The target is DNA ligase from Candidatus Liberibacter solanacearum, possibly a single domain of it: MPMYEYESTMREIDISSTELKRLLLLEAQFLPTRNKLMVFLKKAKLVEKLSSLEAYVELDYLTKICLHHQKWYYRLSDPQIEDWIYDQLENRAKNILDIHPQCDNPKHPMNLVGC

The starting binder is a nanobody: QVQLQESGGGLVQPGGSLRLSCAASGFTLRDYTMSWVRQAPGEGREWVSSIIRVFGVKYYADSVKGRFTIARDNVKNTLYLLMDSLKSDDTAVYYCARHLFSIRPHEYDYWGQGTQVTVSS

Co-folded model of the target and the binder:
Amino acid sequence: MPMYEYESTMREIDISSTELKRLLLLEAQFLPTRNKLMVFLKKAKLVEKLSSLEAYVELDYLTKICLHHQKWYYRLSDPQIEDWIYDQLENRAKNILDIHPQCDNPKHPMNLVGC
Amino acid sequence: QVQLQESGGGLVQPGGSLRLSCAASGFTLRDYTMSWVRQAPGEGREWVSSIIRVFGVKYYADSVKGRFTIARDNVKNTLYLLMDSLKSDDTAVYYCARHLFSIRPHEYDYWGQGTQVTVSS
């Protein structure tokens, strides 16, 4: 499996557009709103100043947020945020991968050691 | 200077397979979302498939889902479209295109010259 690639298991499920929309609306309840994303992008720490654990956690959630909005765009043709907001989120994820390449690990670091 | 060069098209029987290639130069392929777009004679351009730059997530038009596979080789800087179970409706010129924005599938800043795929018995 190539490094820096993620796959969504929901994308591989053969479900109707109506069912997908219901599931995305459910998923959206656990994700930041557009306005919270704007505040995050404005206040975010420089990627090079993130610790390895901060970078891993942030990338994990950026990935979920980006995959969520990709499905609205590519599966439903009904984007929920502006393209330039999405592009900034995706660019930040790319910068994290470039600067903290250890984050291209599918295992979450908080789960690597027994607690 | 950005260049995209498609190859691998040809004449094939229904049910057959082809692999299209798109050699990219002047930029790093992985830094951009890339698409395959096709145009049949007398028709508009139809989006076929995309691969998203950062996460490598792949999306397909309903008409090709399950039969086509988009892939990229970052070492060779080459995009592929693996086409199986080809039908006459797949006859078209196939273009490789670079996205202007990372998410939009219909806004491209660079195109290749295309490669002809003809599916005929």

The site is mostly helical. Target Tyr73 and Tyr74 offer aromatic surface, Gln70 can form hydrogen bonds, and Thr63, Cys66, Leu67 and Ala93 make a largely nonpolar patch. Charge comes from target Asp83, Asp87, Glu90 and Lys94. The nanobody meets this surface mainly through its CDR2 and CDR3 loops.

Numbering is sequential along each chain and follows no antibody scheme. Residues belong to the binder unless marked as the target's. Each step mutates the reference, the best design so far, and is compared with it. All structures and outcomes here come from computation, and no affinity has been measured.

The first step, Arg53Leu, is predicted to impair binding. In CDR2, Arg53 forms a salt bridge with target Glu90 and a hydrogen bond to target Asn91. Leucine can make neither and rests against target Lys94, which loses its salt bridge to binder Asp31. Nonpolar contact seems a poor exchange here.

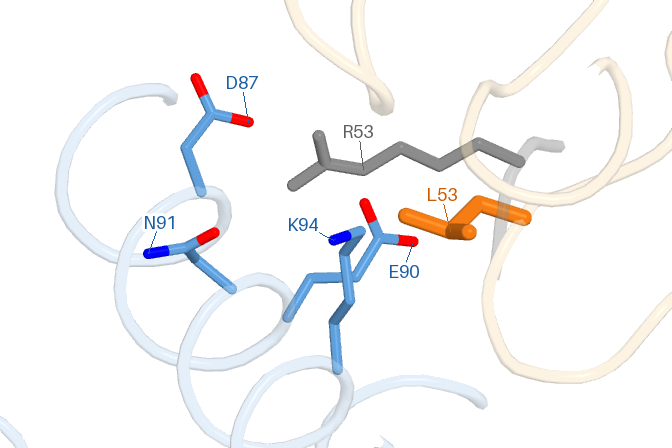
Arg53Leu, with the old side chain in gray, the new one in orange, and target Glu90, Asn91 and Lys94 in blue. These views use one predicted model apiece and draw its polar contacts as dashes; the discussion ignores those that don't recur across predictions.

With Ile52Phe, Gly56Ala and Tyr59Phe, predicted binding is essentially unchanged, and the reference stays. Phe52 keeps its contacts with target Gln70 and Tyr74 and adds target Tyr86, while Ala56 has no stable contact. Phe59 preserves the ring's packing but loses the hydrogen bond to target Gln70. That bond may be dispensable, or gains and losses may cancel.

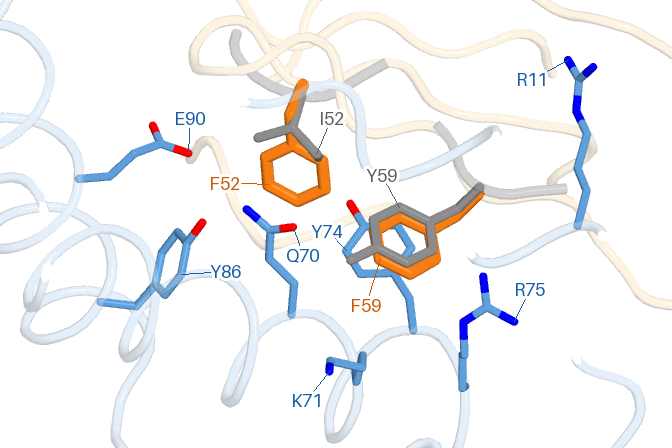
Tyr59Phe and Ile52Phe with target Gln70, Tyr74, Arg75 and Tyr86.

Combining Tyr32Phe, Val54Gly and Phe55Gly sends computed binding down, and the variant cannot be placed reliably. Tyr32 has no steady contact in the reference, but Val54 lies against target Glu90 and Lys94, and Phe55 covers the nonpolar patch. Glycines remove those side chains and may loosen CDR2.

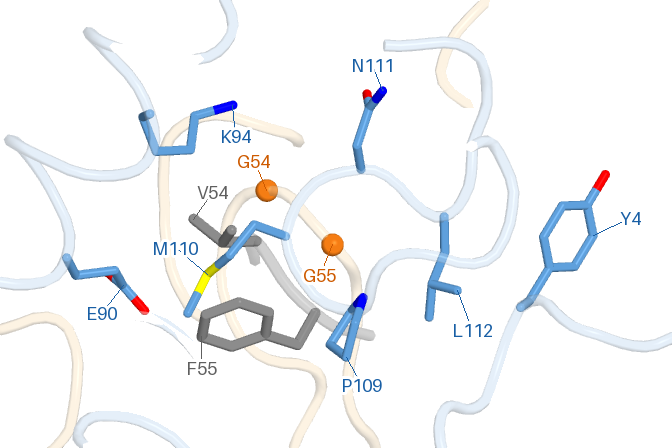
Phe55Gly and Val54Gly with target Tyr4, Glu90 and Lys94.

Ser50Arg, Phe55Ile and Arg104Tyr together greatly reduce predicted binding. No dependable pose emerges, but the reference suggests several causes. Arginine may crowd target Tyr74, isoleucine may fit the nonpolar patch poorly, and tyrosine cannot replace the salt bridge from Arg104 to target Asp83.

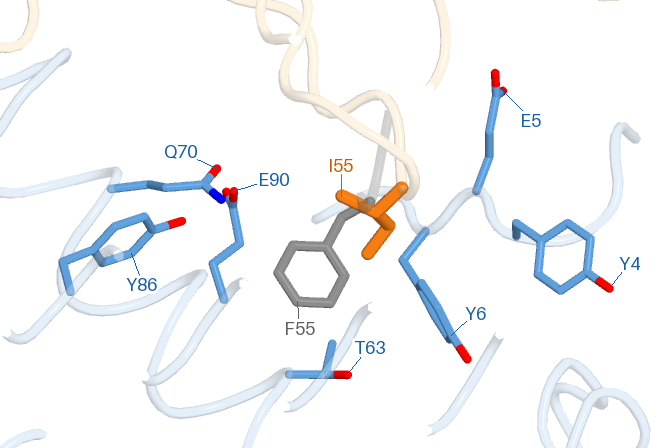
Phe55Ile, laid onto the reference pose, with target Tyr6, Thr63 and Glu90.

Val57Thr is predicted to improve binding and becomes part of the reference. Threonine has nearly the shape of valine, with a hydroxyl replacing a methyl. This CDR2 residue still touches target Leu67 and now hydrogen bonds to target Gln70, so the gain plausibly comes from adding a polar partner without sacrificing fit.

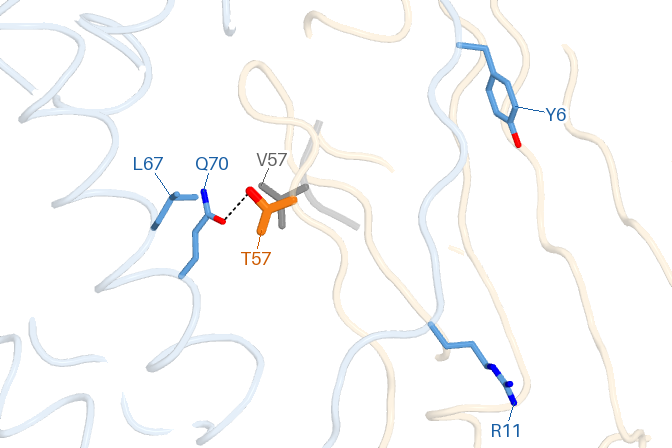
Val57Thr with target Leu67 and Gln70.

Computed binding goes down with Arg30Ser, Arg53Lys and Thr57Lys. Ser30, in CDR1, gives up packing against target Tyr4 and a salt bridge to target Asp104. Lys53 retains arginine's partners, while Lys57 trades the hydrogen bond to target Gln70 for a salt bridge to target Glu7. The pose also shifts, making blame hard to assign.

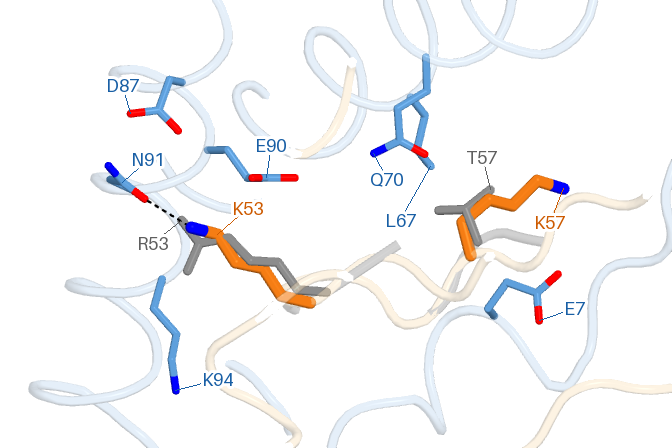
Thr57Lys and Arg53Lys with target Glu7, Gln70, Glu90 and Asn91.

Ser50Tyr lowers predicted binding sharply. Either side chain touches target Tyr74, but in the variant Tyr59 loses its hold on target Gln70, and Arg53 its hydrogen bond to target Asn91. A large ring at this CDR2 position probably disturbs the seating of the loop.

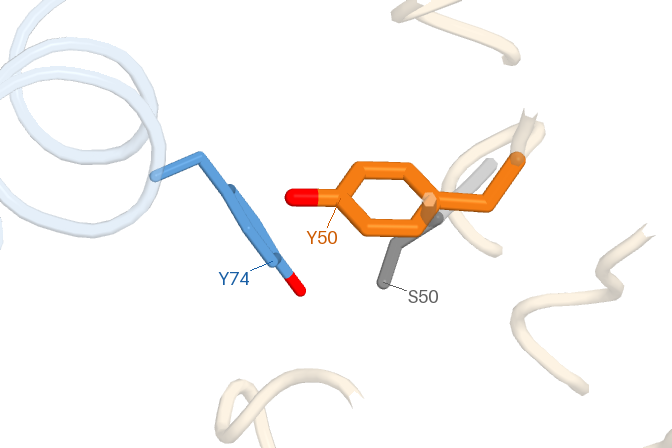
Ser50Tyr with target Tyr74.

Arg30Ile, Ile52Ser and Arg104Lys are jointly predicted to impair binding. Ile30 makes no lasting contact, and Ser52 exchanges packing against target Gln70 and Tyr74 for a hydrogen bond to that glutamine. Lys104 only grazes target Asp83, so keeping the positive charge does not preserve the salt bridge in this variant.

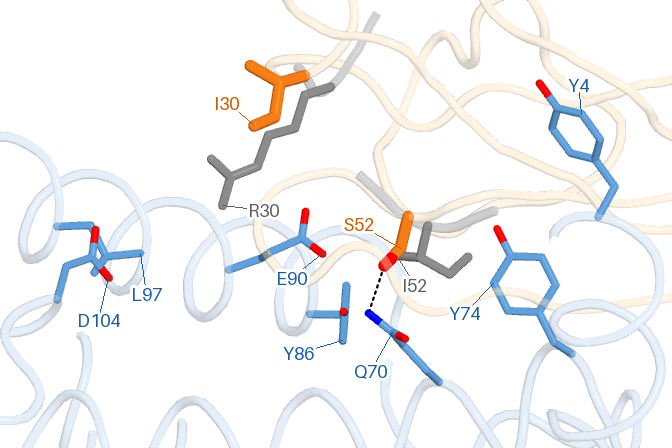
Ile52Ser and Arg30Ile with target Tyr4, Gln70, Tyr74 and Asp104.

After Thr33Ile, Ser102Lys and Ile103Tyr, computed binding falls steeply and the pose is uncertain. In the reference, Thr33 and Ser102 only brush the target, while Ile103 nestles among target Gln70, Tyr73, Tyr74 and Tyr86. Every replacement is larger, so crowding is a reasonable guess.

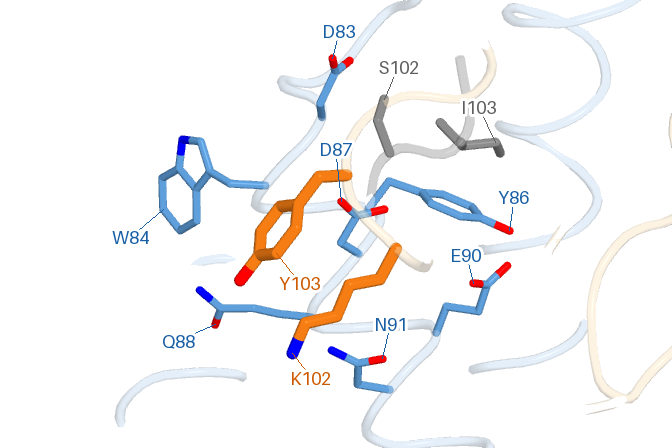
Ile103Tyr and Ser102Lys, laid onto the reference pose, with target Asp83, Tyr86 and Asp87.

Predicted binding is reduced by Tyr59Thr. The tyrosine lies against target Gln70, Tyr74 and Arg75 and hydrogen bonds to the glutamine, whereas threonine merely skims target Met10. Since phenylalanine is tolerated here in an earlier combination, the ring probably matters more than its hydroxyl.

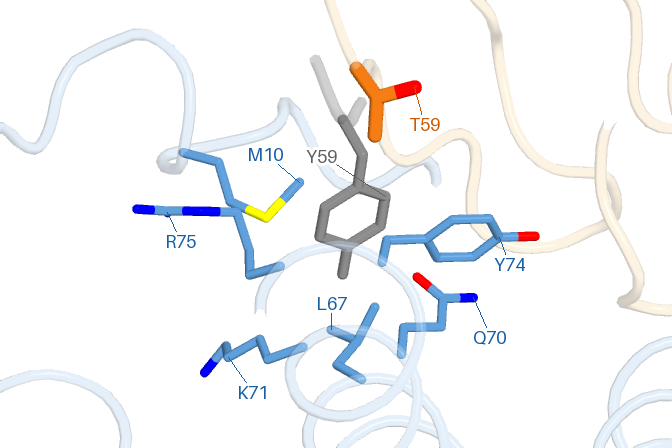
Tyr59Thr with target Met10, Gln70, Tyr74 and Arg75.

With Arg30Tyr, computed binding goes up, and the mutation is carried forward. The side chain leaves target Tyr4 and Asp104 to lie against target Lys94, and His99 gains a hydrogen bond to target Tyr74. An aromatic ring can pack well along lysine's hydrocarbon stem, which may help offset the lost salt bridge.

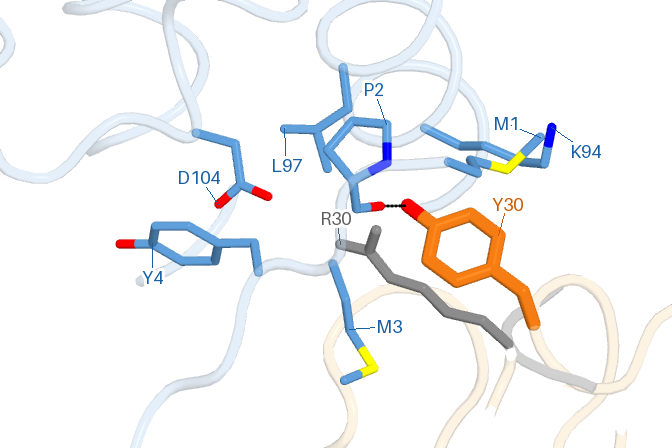
Arg30Tyr with target Tyr4, Lys94 and Asp104.

Tyr30Arg, Asp31Ser and Thr57Ile are predicted to impair binding severely, and leave no trustworthy pose. They remove the ring and the negative charge that engage target Lys94, along with the hydroxyl that bonds to target Gln70. Their separate shares of the loss are unknown.

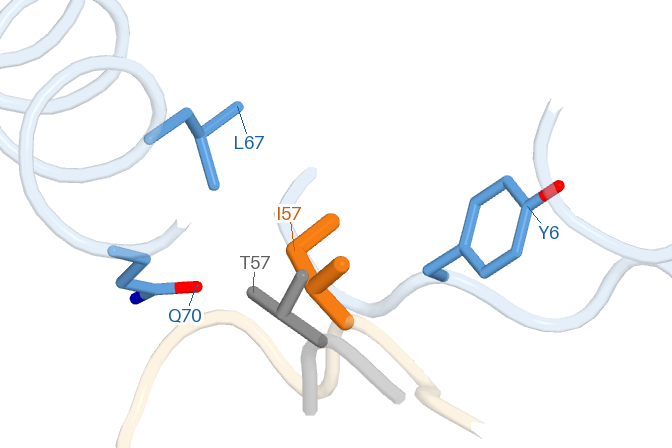
Thr57Ile with target Tyr6, Leu67 and Gln70.

Phe55Lys causes a large drop in computed binding. The reference ring contacts target Thr63, Cys66, Leu67, Glu90 and Ala93. The variant cannot be positioned with confidence, but putting a charge against this mostly nonpolar surface is likely to be costly, even with a glutamate nearby.

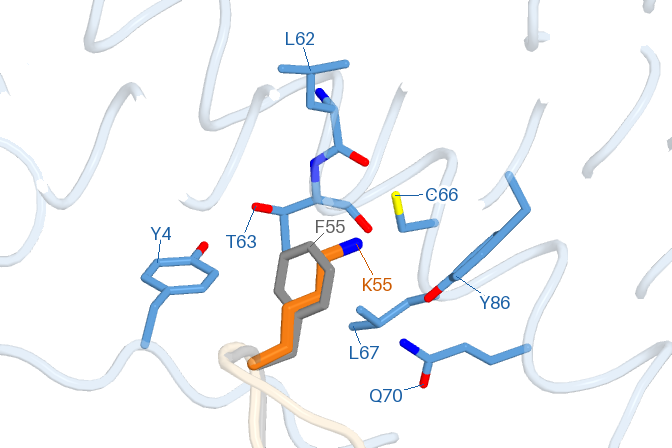
Phe55Lys, laid onto the reference pose, with target Thr63, Cys66 and Leu67.

Phe101Arg leaves predicted binding about level and is not kept. In CDR3, Phe101 has no persistent contact, whereas arginine forms salt bridges with target Asp83 and Asp87. Meanwhile His99 loses its bond to target Tyr74, and Pro105 its contact with target Tyr73. These losses, or the cost of stripping water from charges, may cancel the gain.

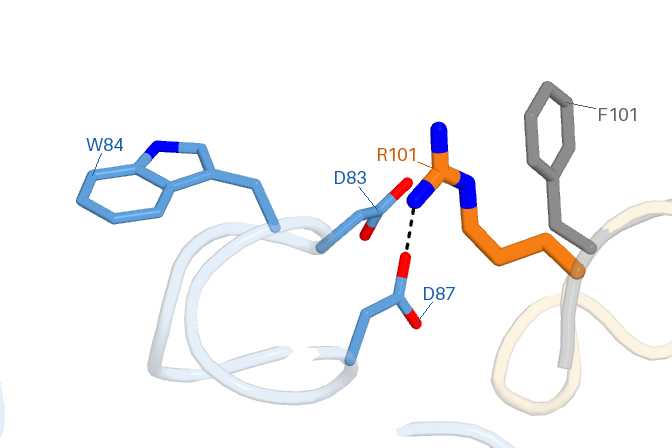
Phe101Arg with target Asp83, Trp84 and Asp87.

With Leu29Phe, Tyr30Arg and Leu100Lys, predicted binding is improved, and all three enter the reference. None of the new residues touches the target steadily, and position 30 gives up target Lys94. Elsewhere, Asp31 gains packing against that lysine and Val54 against target Glu90 and Ala93, while some other contacts lapse. An effect on loop shape is possible, but the contacts do not clearly explain the result.

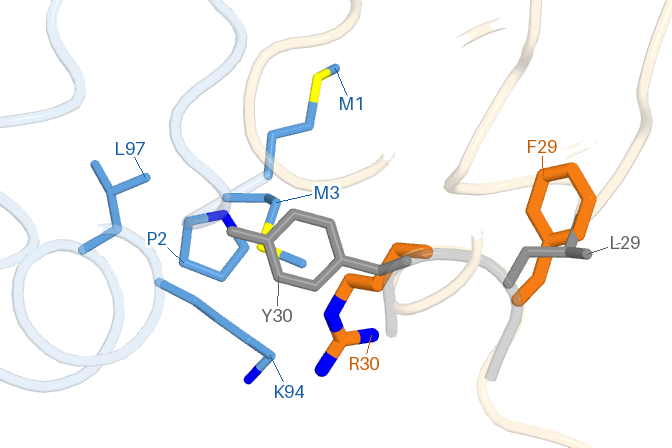
Tyr30Arg and Leu29Phe with target Lys94 and Leu97.

Computed binding goes far down with Pro105Gln. Glutamine keeps proline's contacts with target Tyr73 and Tyr74 and even adds a backbone hydrogen bond to the former, so the contacts do not account for the loss. Proline restricts the backbone and may hold CDR3 in a useful shape.

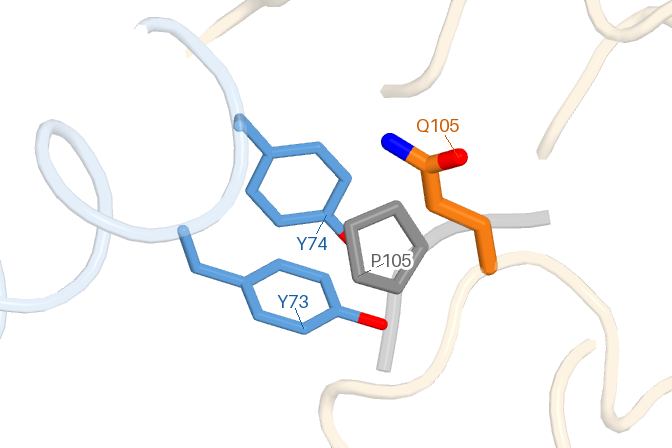
Pro105Gln with target Tyr73 and Tyr74.

His99Trp is predicted to impair binding heavily. Histidine makes only glancing contact with target Tyr74. Tryptophan packs against that ring, but Ser50 no longer does, suggesting that extra bulk at the base of CDR3 upsets a close fit.

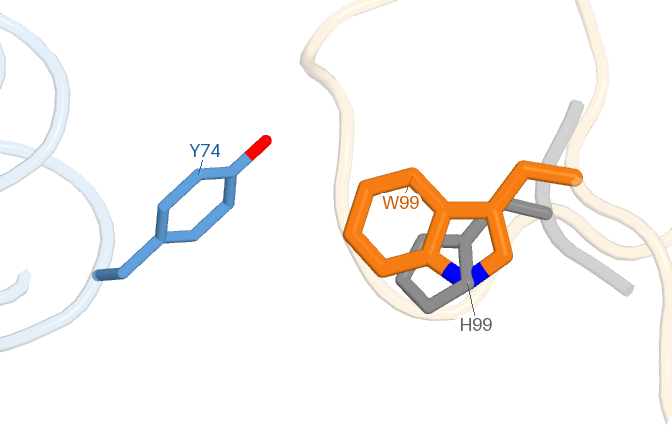
His99Trp with target Tyr74.

For Ile103Glu, predicted binding is greatly reduced. Isoleucine sits against target Tyr73, Asp83 and Tyr86, with a backbone hydrogen bond to target Asp87. Glutamate hardly reaches those aspartates, which probably repel it. Arg104 also loses its salt bridge, and Pro105 its packing against the target tyrosines.

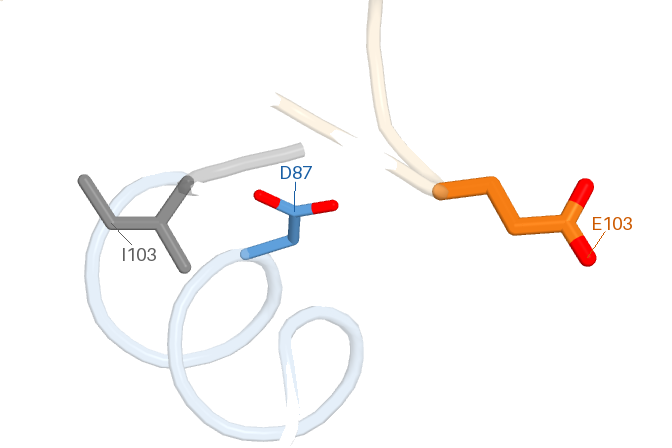
Ile103Glu, with the old binder laid onto the new pose, beside target Asp87.

The best design overall carries Leu29Phe, Val57Thr and Leu100Lys, with position 30 back at arginine. Its modelled interface is confident, and its predicted binding is far better than that of the start.

Its sequence is: QVQLQESGGGLVQPGGSLRLSCAASGFTFRDYTMSWVRQAPGEGREWVSSIIRVFGTKYYADSVKGRFTIARDNVKNTLYLLMDSLKSDDTAVYYCARHKFSIRPHEYDYWGQGTQVTVSS

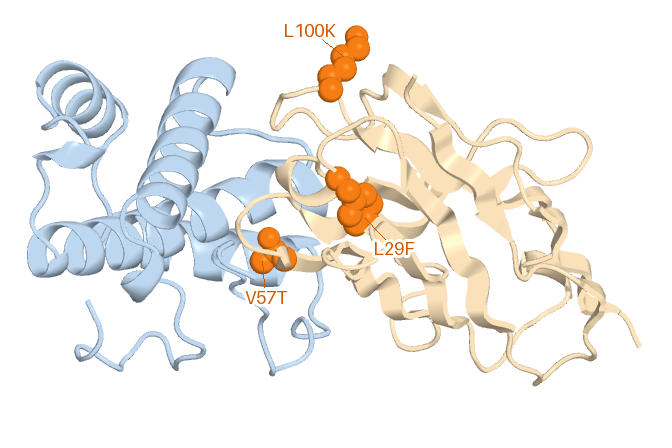
The final complex, with the target in pale blue, the binder in pale orange, and side chains that differ from the start as orange spheres.

The predictions favor an interface carried by CDR2 and CDR3. In CDR2, they prefer Phe55 on the target's nonpolar patch, a positive residue at 53 facing target Glu90, and an aromatic ring at 59. Threonine suits position 57, where it both touches target Leu67 and bonds to target Gln70. In CDR3, they favor nonpolar Ile103 and rigid Pro105 against the target's tyrosines. The best design also retains packing from Ile52 and Val54, and salt bridges from Asp31 to target Lys94 and Arg104 to target Asp83, though no step tests these alone. Phe29 and Lys100 are likewise supported only in combination.

The predictions disfavor bulky rings at 50 and 99 beside target Tyr74, a positive charge at 55, a negative charge at 103, and loss of the ring at 59. They also suggest that a new contact is worth little when it costs the contacts around it.